Mutating a minibinder against a DUF7683 domain-containing protein

The target is a DUF7683 domain-containing protein from Gammaproteobacteria.

Target sequence: MIDQEFSVRRFVTEYSNETETLLADYELVAFNLEAFQSALGVSSEDPMFDCYEIGPHHVVFLTQCLAIMPAWDFSRRSYYIEASAV

Starting binder: GKRRRKKLLQRYLRKAARFKKRMQVRKARKILSKMGKVLGKLAILIRRQGDDSDDDDEFNNLISEFEDLMDKAQEVAKEKGVVIDDDDDDDDDD

Predicted structure:
């Protein structure tokens, strides 16, 4: 609802720890706000327009939400859930 | 009214998205996070206020905070040689 109202799309973003640059983004399929609020420990009122760091313990949950899975490498890369208006 | 405030929020969401697309470094993420928090608070406030326009102080404070963050974002973009094409977003007809 809120994403459709404000034309927001949601992504996993992948950054190199070495260069600190964006390497890729992966659009989430079927973003469920309540599920992501629970998984990331944020308020049920929060529309999640912030950037949220992904840790290894989030990977199983995110497997259900991505059509194209990052080659997770938490030792050399950092991952975030981000919202972007179109 | 509520419709005008929703249009403003969508405009600000687009400004943040343009900054994000232009700035792909970790330093920019810190400013983006602060912007995202302010935009989230604006969205909550707009949904709670409905058609009641008596509570403008909190809304105006959040607007001011976002504009300050946008000024900082433009400063960071200058340091990286990146142009953010959003300087003239004040052309309201009213």
């Amino acid at each position: 609802m809120i994403d459709q109202e404000f034309s927001v799309r949601r992504f996993v973003t992948e950054y190199s720890n070495e260069t600190e640059t964006l390497l890729a983004d992966y659009e989430l399929v079927a973003f469920n706000l309540e599920a992501f609020q629970s998984a990331l420990g944020v308020s049920s009122e929060d529309p999640m327009f912030d950037c949220y760091e992904i840790g290894p313990h989030h990977v199983v949950f995110l497997t259900q939400c991505l059509a194209i899975m990052p080659a997770w490498d938490f030792s050399r890369r950092s991952y975030y859930i981000e919202a972007s208006a179109v | 009214g509520k419709r005008r405030r929703k249009k403003l929020l969508q405009r600000y969401l687009r400004k943040a998205a343009r900054f994000k697309k232009r700035m792909q470094v970790r330093k920019a993420r810190k400013i983006l996070s602060k912007m995202g928090k302010v935009l989230g608070k604006l969205a909550i406030l707009i949904r709670r206020q409905g058609d009641d326009s008596d509570d403008d102080d909190e809304f105006n404070n959040l607007i001011s905070e976002f504009e300050d963050l946008m000024d900082k974002a433009q400063e960071v973009a200058k340091e990286k040689g990146v142009v953010i094409d959003d300087d003239d977003d004040d052309d309201d007809d009213d």

Every structure and outcome here comes from computational prediction, with none measured in an assay.

1. Does R47L improve binding to the target? Result: No, a regression is predicted. In binder helix 2, Arg47 only grazes target Ile2, whereas leucine packs against Ile2, Glu5 and Phe6. Binder Gln10 meanwhile trades its packing on target Phe6 for a hydrogen bond to the Ser7 backbone, so the leucine may disturb an existing fit.

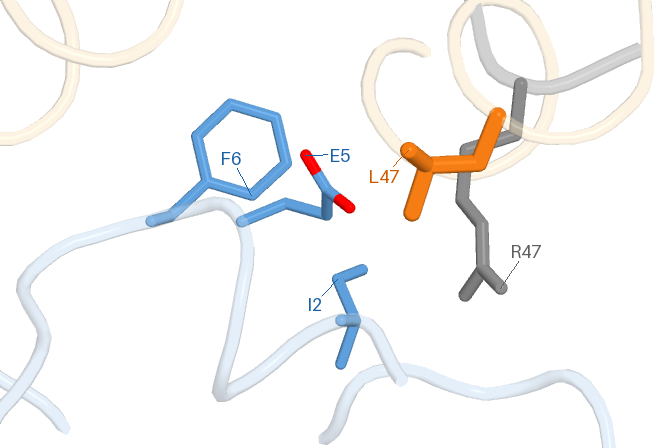
R47L beside target Ile2, Glu5 and Phe6, with the old side chain gray, the new one orange and target residues blue. Only one of the repeated predictions is pictured each time, with dashes for its possible hydrogen bonds; the text goes by what most predictions agree on, which may be fewer bonds.

2. Should L39M/A43Y be carried forward? Result: Yes; it boosts predicted binding and becomes the parent, the design on which further mutations are made. In helix 2, Ala43 scarcely reaches the target, while tyrosine rests against target Ile2, Phe6 and Pro47, plausibly filling a hydrophobic patch. Binder Ile44 loses its contact with that proline. Met39, like the leucine it replaces, only brushes target Phe49.

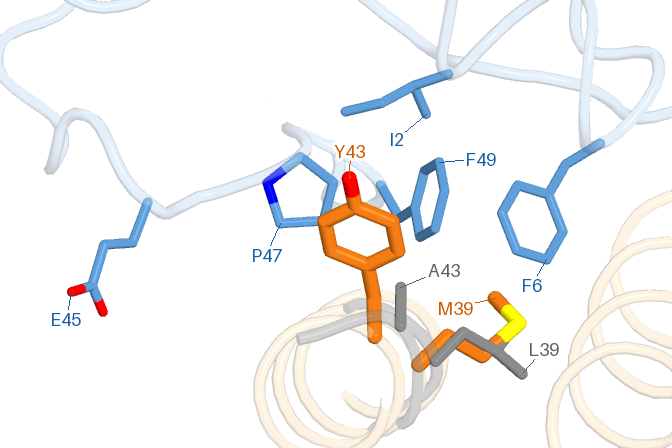
L39M/A43Y with target Ile2, Phe6, Glu45, Pro47 and Phe49.

3. Is binding impaired by S33K? Result: Yes, it is predicted to be, and the parent stays. Ser33 in helix 2 hydrogen-bonds to target Asp50; lysine forms a salt bridge there and also bonds to the target's Cys51 backbone. These apparently favorable contacts do not explain the loss.

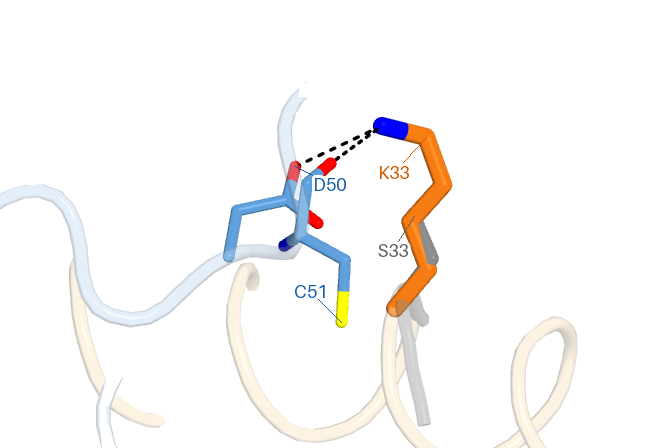
S33K with target Asp50 and Cys51.

4. Does R26L represent an improvement? Result: No; modelled binding is neither better nor worse, so the parent stands. At the start of helix 2, leucine gives up arginine's hydrogen bonds to target Asn17 and Ser78, keeps the contacts with Tyr15 and Glu20, and adds Tyr80. Binder Arg29 shifts its packing from target Tyr80 to Glu82. Gains and losses may cancel.

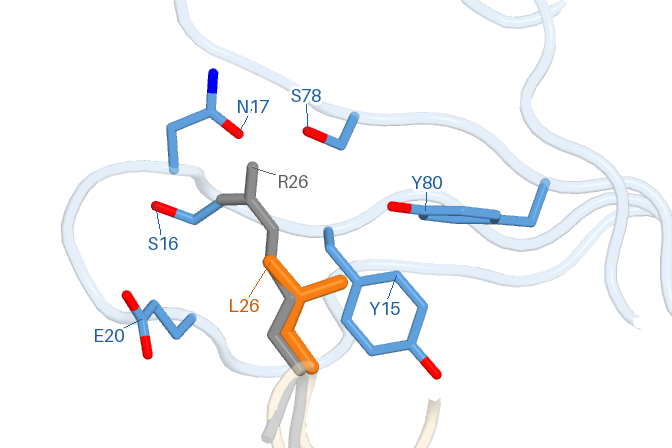
R26L with target Tyr15, Asn17, Glu20, Ser78 and Tyr80.

5. Should R14E/M39K be kept? Result: No; it severely undermines predicted binding. Both positions previously made only glancing contact. Now Glu14 in helix 1 meets target Ala85 and Lys39 in helix 2 presses on target Phe49, while binder Lys20 loses its hydrogen bond to the target's Ala83 backbone. Placing charges against nonpolar residues may be costly, though either mutation could be responsible.

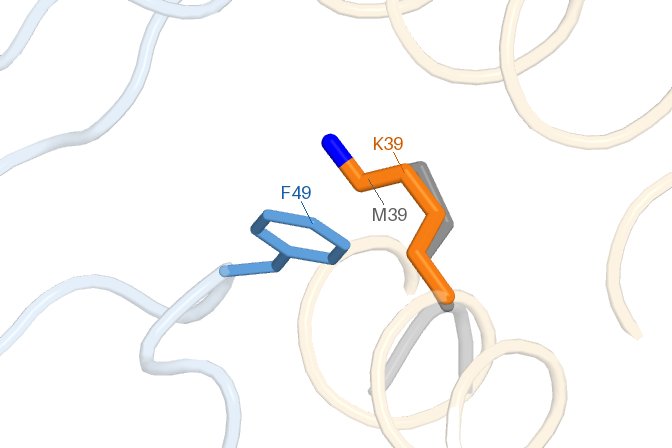
M39K with target Phe49.

6. Does Q10M/Y43N/R48Q impair binding? Result: Yes, computed binding weakens, and the set is dropped. Met10 in helix 1 still touches target Phe6 but loses glutamine's hydrogen bond to its backbone. The smaller Asn43 retains target Pro47 while letting go of Ile2 and Phe6, and neutral Gln48 in the loop forfeits the salt bridge to target Glu45. Any of these losses could matter.

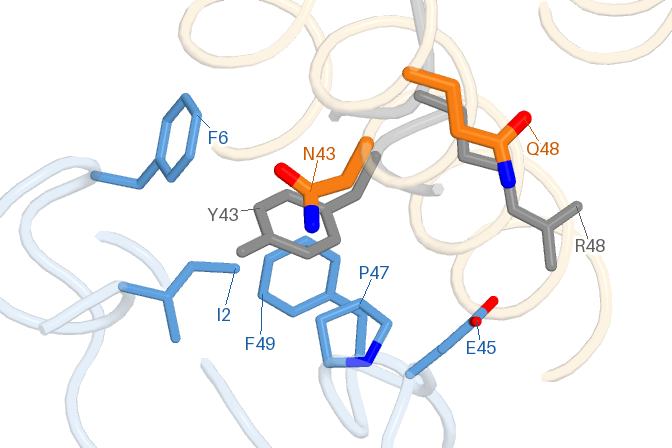
Y43N/R48Q with target Ile2, Phe6, Glu45, Pro47 and Phe49.

7. Is Q10I/L13W an improvement on the parent? Result: No, it is a predicted step back. In helix 1, Ile10 stays against target Phe6 without the hydrogen bond to its backbone. Trp13 keeps leucine's contact with target Phe49 but leaves Phe6 for Val8, Ala83, Ser84 and Ala85. Binder Ile44 regains target Pro47, while binder Lys37 loses its salt bridge to target Asp50. Broader packing apparently fails to repay the lost interactions.

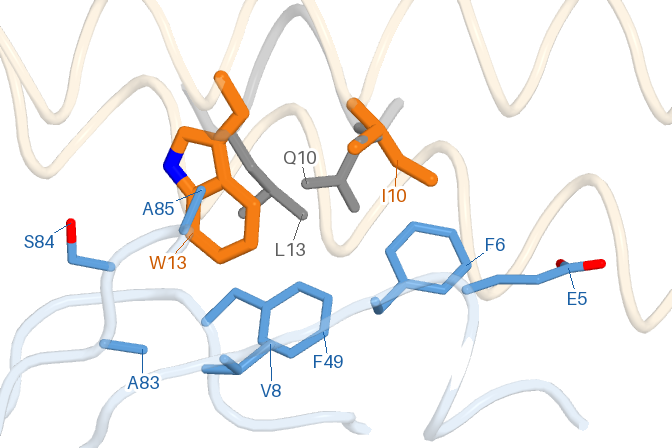
Q10I/L13W with target Phe6, Val8, Phe49 and Ala83 through Ala85.

8. Should Q24F/G40Q/I44S go into the design? Result: No; it is expected to weaken binding greatly. Loop residue Gln24 pairs backbone to backbone with target Leu22, whereas Phe24 lies against target Tyr15 and Tyr80. In helix 2, Gln40 adds packing and hydrogen bonds around target Pro47 and Phe49, which glycine hardly touched, and Ser44 loses target Glu45. The binder shifts, breaking its Lys20 links to target Glu82 and Ala83. The new contacts may come at the expense of the original fit.

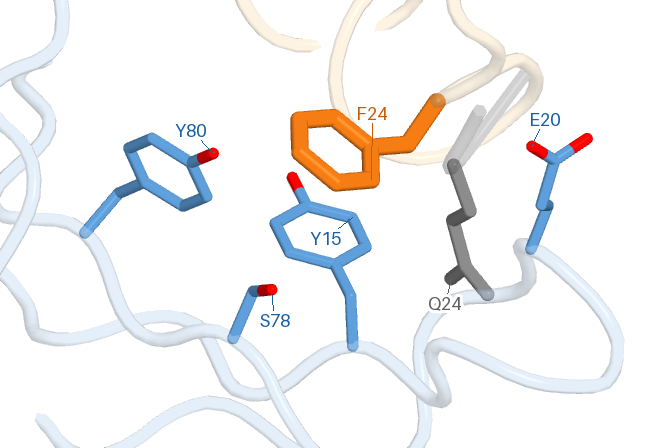
Q24F with target Tyr15, Glu20, Ser78 and Tyr80, the old binder overlaid on the new pose.

9. Is binding impaired by V25T/R26L/L45I? Result: Not at all; predicted binding is enhanced, making this the new parent. Leu26 again exchanges side-chain hydrogen bonds for packing on target Tyr80. Loop residue Thr25, like valine, only skims target Tyr15, Glu20 and Thr21, and position 45 in helix 2 has no lasting target contact before or after. Since R26L alone was neutral, one or both companions seem to matter, but the contacts do not show how.

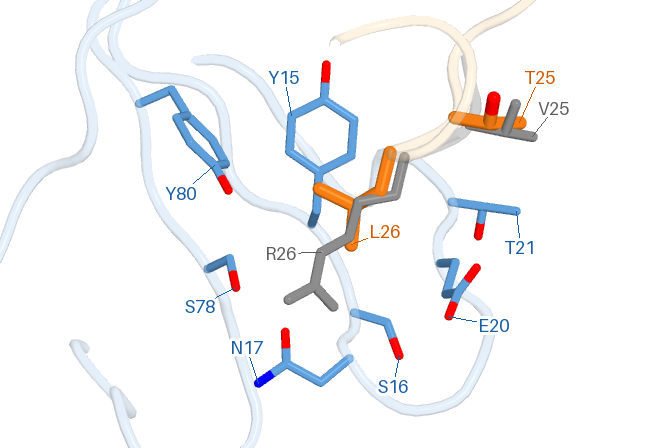
V25T/R26L with target Tyr15, Asn17, Glu20, Thr21, Ser78 and Tyr80.

10. Does K6R/L9F/L26F improve binding? Result: No, a large regression is predicted. In helix 1, Arg6 preserves the salt bridge to target Glu5, and Phe9 reaches target Phe49 as well as Phe6. Phe26 adds target Ser78. Elsewhere, binder Leu13 and Ile44 lose target Val8 and Glu45 respectively, and the salt bridge from Lys37 to target Asp50 breaks. The bulkier side chains may keep the helices from settling.

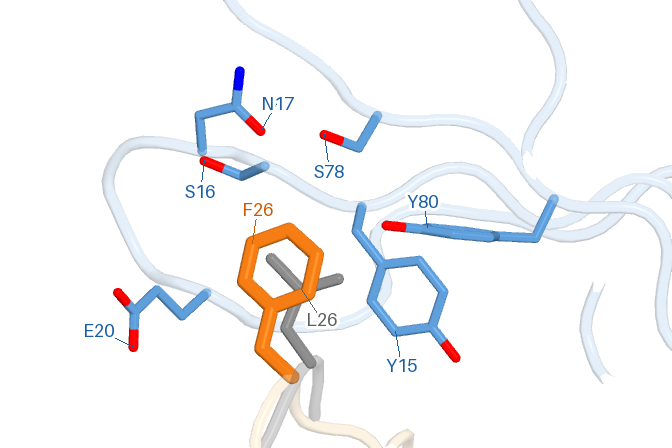
L26F with target Tyr15, Glu20, Ser78 and Tyr80.

11. Should R14Q/G40M be adopted? Result: No; modelled binding falls sharply. Gln14 lies closer against target Ala85 than arginine did, and Met40 meets target Asp46 and Pro47. Helix 1 gains contacts with target Ser7 and Ser84, but binder Arg29 and Lys37 stop packing against target Cys51 and Asp50. As in round 8, replacing Gly40 may crowd helix 2, although neither round isolates that change.

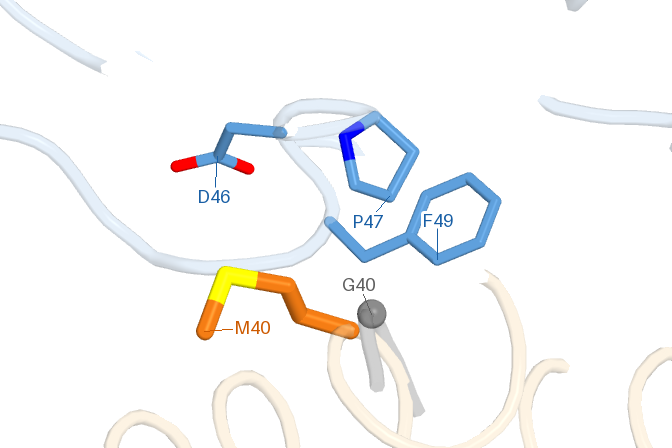
G40M with target Asp46, Pro47 and Phe49.

12. Does binding suffer with R14L/Q24H/I44R? Result: Yes, in the prediction, so the parent is retained. Leu14 settles on target Ala85, and His24 preserves the loop's backbone pairing with target Leu22. Arg44 replaces packing on target Glu45 with a hydrogen bond to its backbone and a salt bridge to Asp46. Binder Arg29 loses its hydrogen bond to target Tyr80, but no contact clearly accounts for the decline.

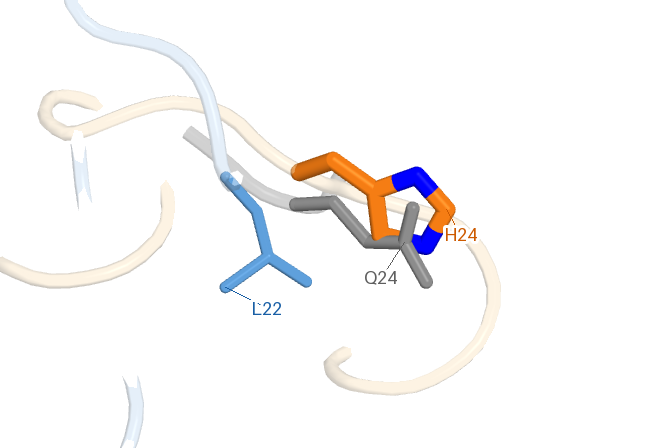
Q24H with target Leu22.

13. Does R29L represent an improvement? Result: Yes, a predicted improvement, and it becomes the parent. Arg29 in helix 2 touches target Cys51 and Tyr80 and hydrogen-bonds to the latter. Leucine gives up that bond, keeps both packing partners and adds target Tyr15 and Glu82. This single mutation suggests that the tyrosine-lined surface suits a compact hydrophobic side chain better than a long, charged one.

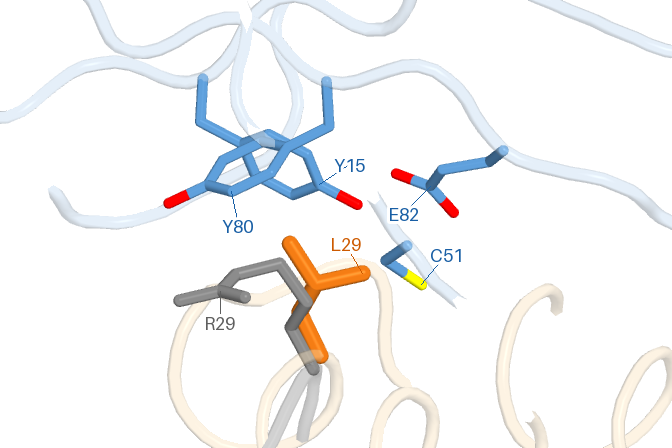
R29L with target Tyr15, Cys51, Tyr80 and Glu82.

14. Should M39L/K72E be carried forward? Result: Optional; predicted binding is essentially unaffected, and the parent stays. The restored Leu39 sits against target Phe49, which methionine only brushes, with no evident benefit. Position 72 in helix 3 makes no persistent target contact with either charge.

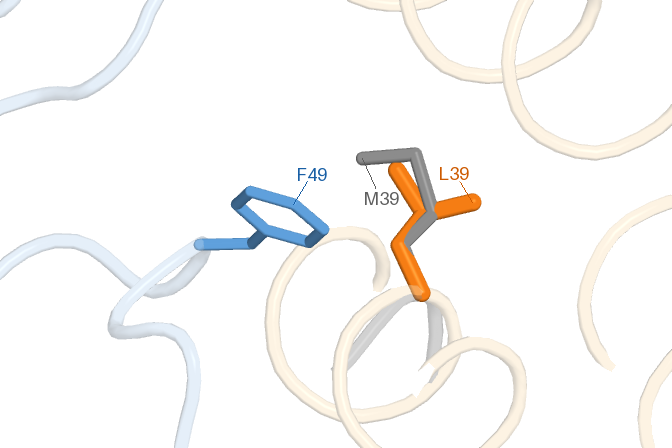
M39L with target Phe49.

15. Is binding impaired by M39L/D87A? Result: No, modelled binding is preserved, though the pair is not adopted. Leu39 again meets target Phe49, while binder loop position 87 stays off the interface. Leucine and methionine thus look interchangeable at 39, which indirectly points to Tyr43 as the source of the gain in round 2.

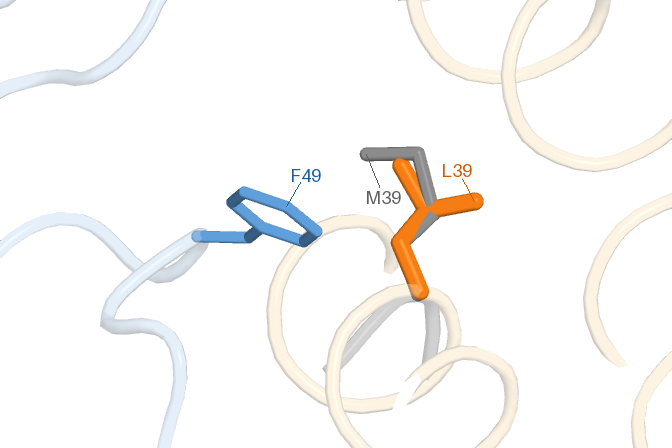
M39L beside target Phe49.

16. Does L29F/Y43F improve on the parent? Result: No, a regression is predicted. Phe29 keeps target Cys51, Tyr80 and Glu82 but loses Tyr15. Phe43 retains tyrosine's packing partners and adds target Phe49. The ring may fit poorly at 29, or the hydroxyl may matter at 43; the pair cannot distinguish these possibilities.

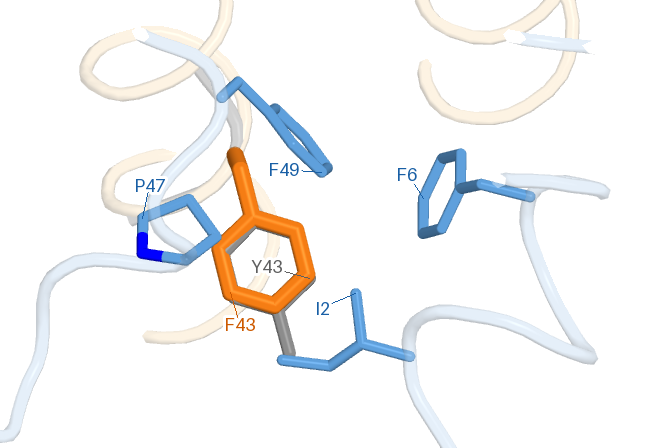
Y43F with target Ile2, Phe6, Pro47 and Phe49.

The best design is the parent from round 13, carrying V25T/R26L/R29L/L39M/A43Y/L45I. It is predicted to bind far better than the starting binder, and its interface is modelled with confidence.

Final binder: GKRRRKKLLQRYLRKAARFKKRMQTLKALKILSKMGKVMGKLYIIIRRQGDDSDDDDEFNNLISEFEDLMDKAQEVAKEKGVVIDDDDDDDDDD

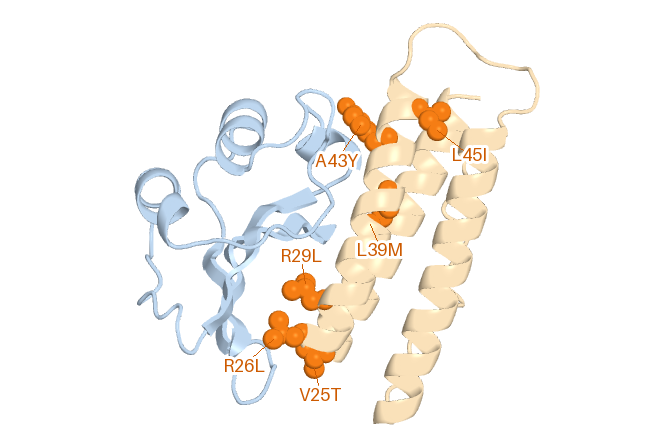
The final complex, with the target pale blue, the binder pale orange and side chains that differ from the start as orange spheres.

The predictions favor hydrophobic side chains of suitable size on two target patches. Around target Tyr15 and Tyr80, binder Leu29 has the clearest support, while Leu26 is neutral alone and favorable alongside Thr25 and Ile45. Around target Ile2, Phe6 and Pro47, they favor tyrosine at binder position 43, with binder Leu9 and Leu13 also covering Phe6. Position 39 accepts leucine or methionine.

The favored design also keeps its polar links: salt bridges from binder Lys6, Lys20 and Lys37 to target Glu5, Glu82 and Asp50; hydrogen bonds from binder Gln10 and Ser33 to the target's Phe6 backbone and Asp50; and backbone pairing of binder positions 24 and 26 with target Leu22 and Glu20.

The predictions argue directly against R47L and S33K. Less certainly, because the mutations came in groups, they discourage replacing binder Gly40, Gln10, Arg14, Tyr43 or Ile44, putting lysine at 39, or adding bulky rings at 9, 13, 24, 26 or 29. Many of those variants gain contacts locally while losing others across the interface.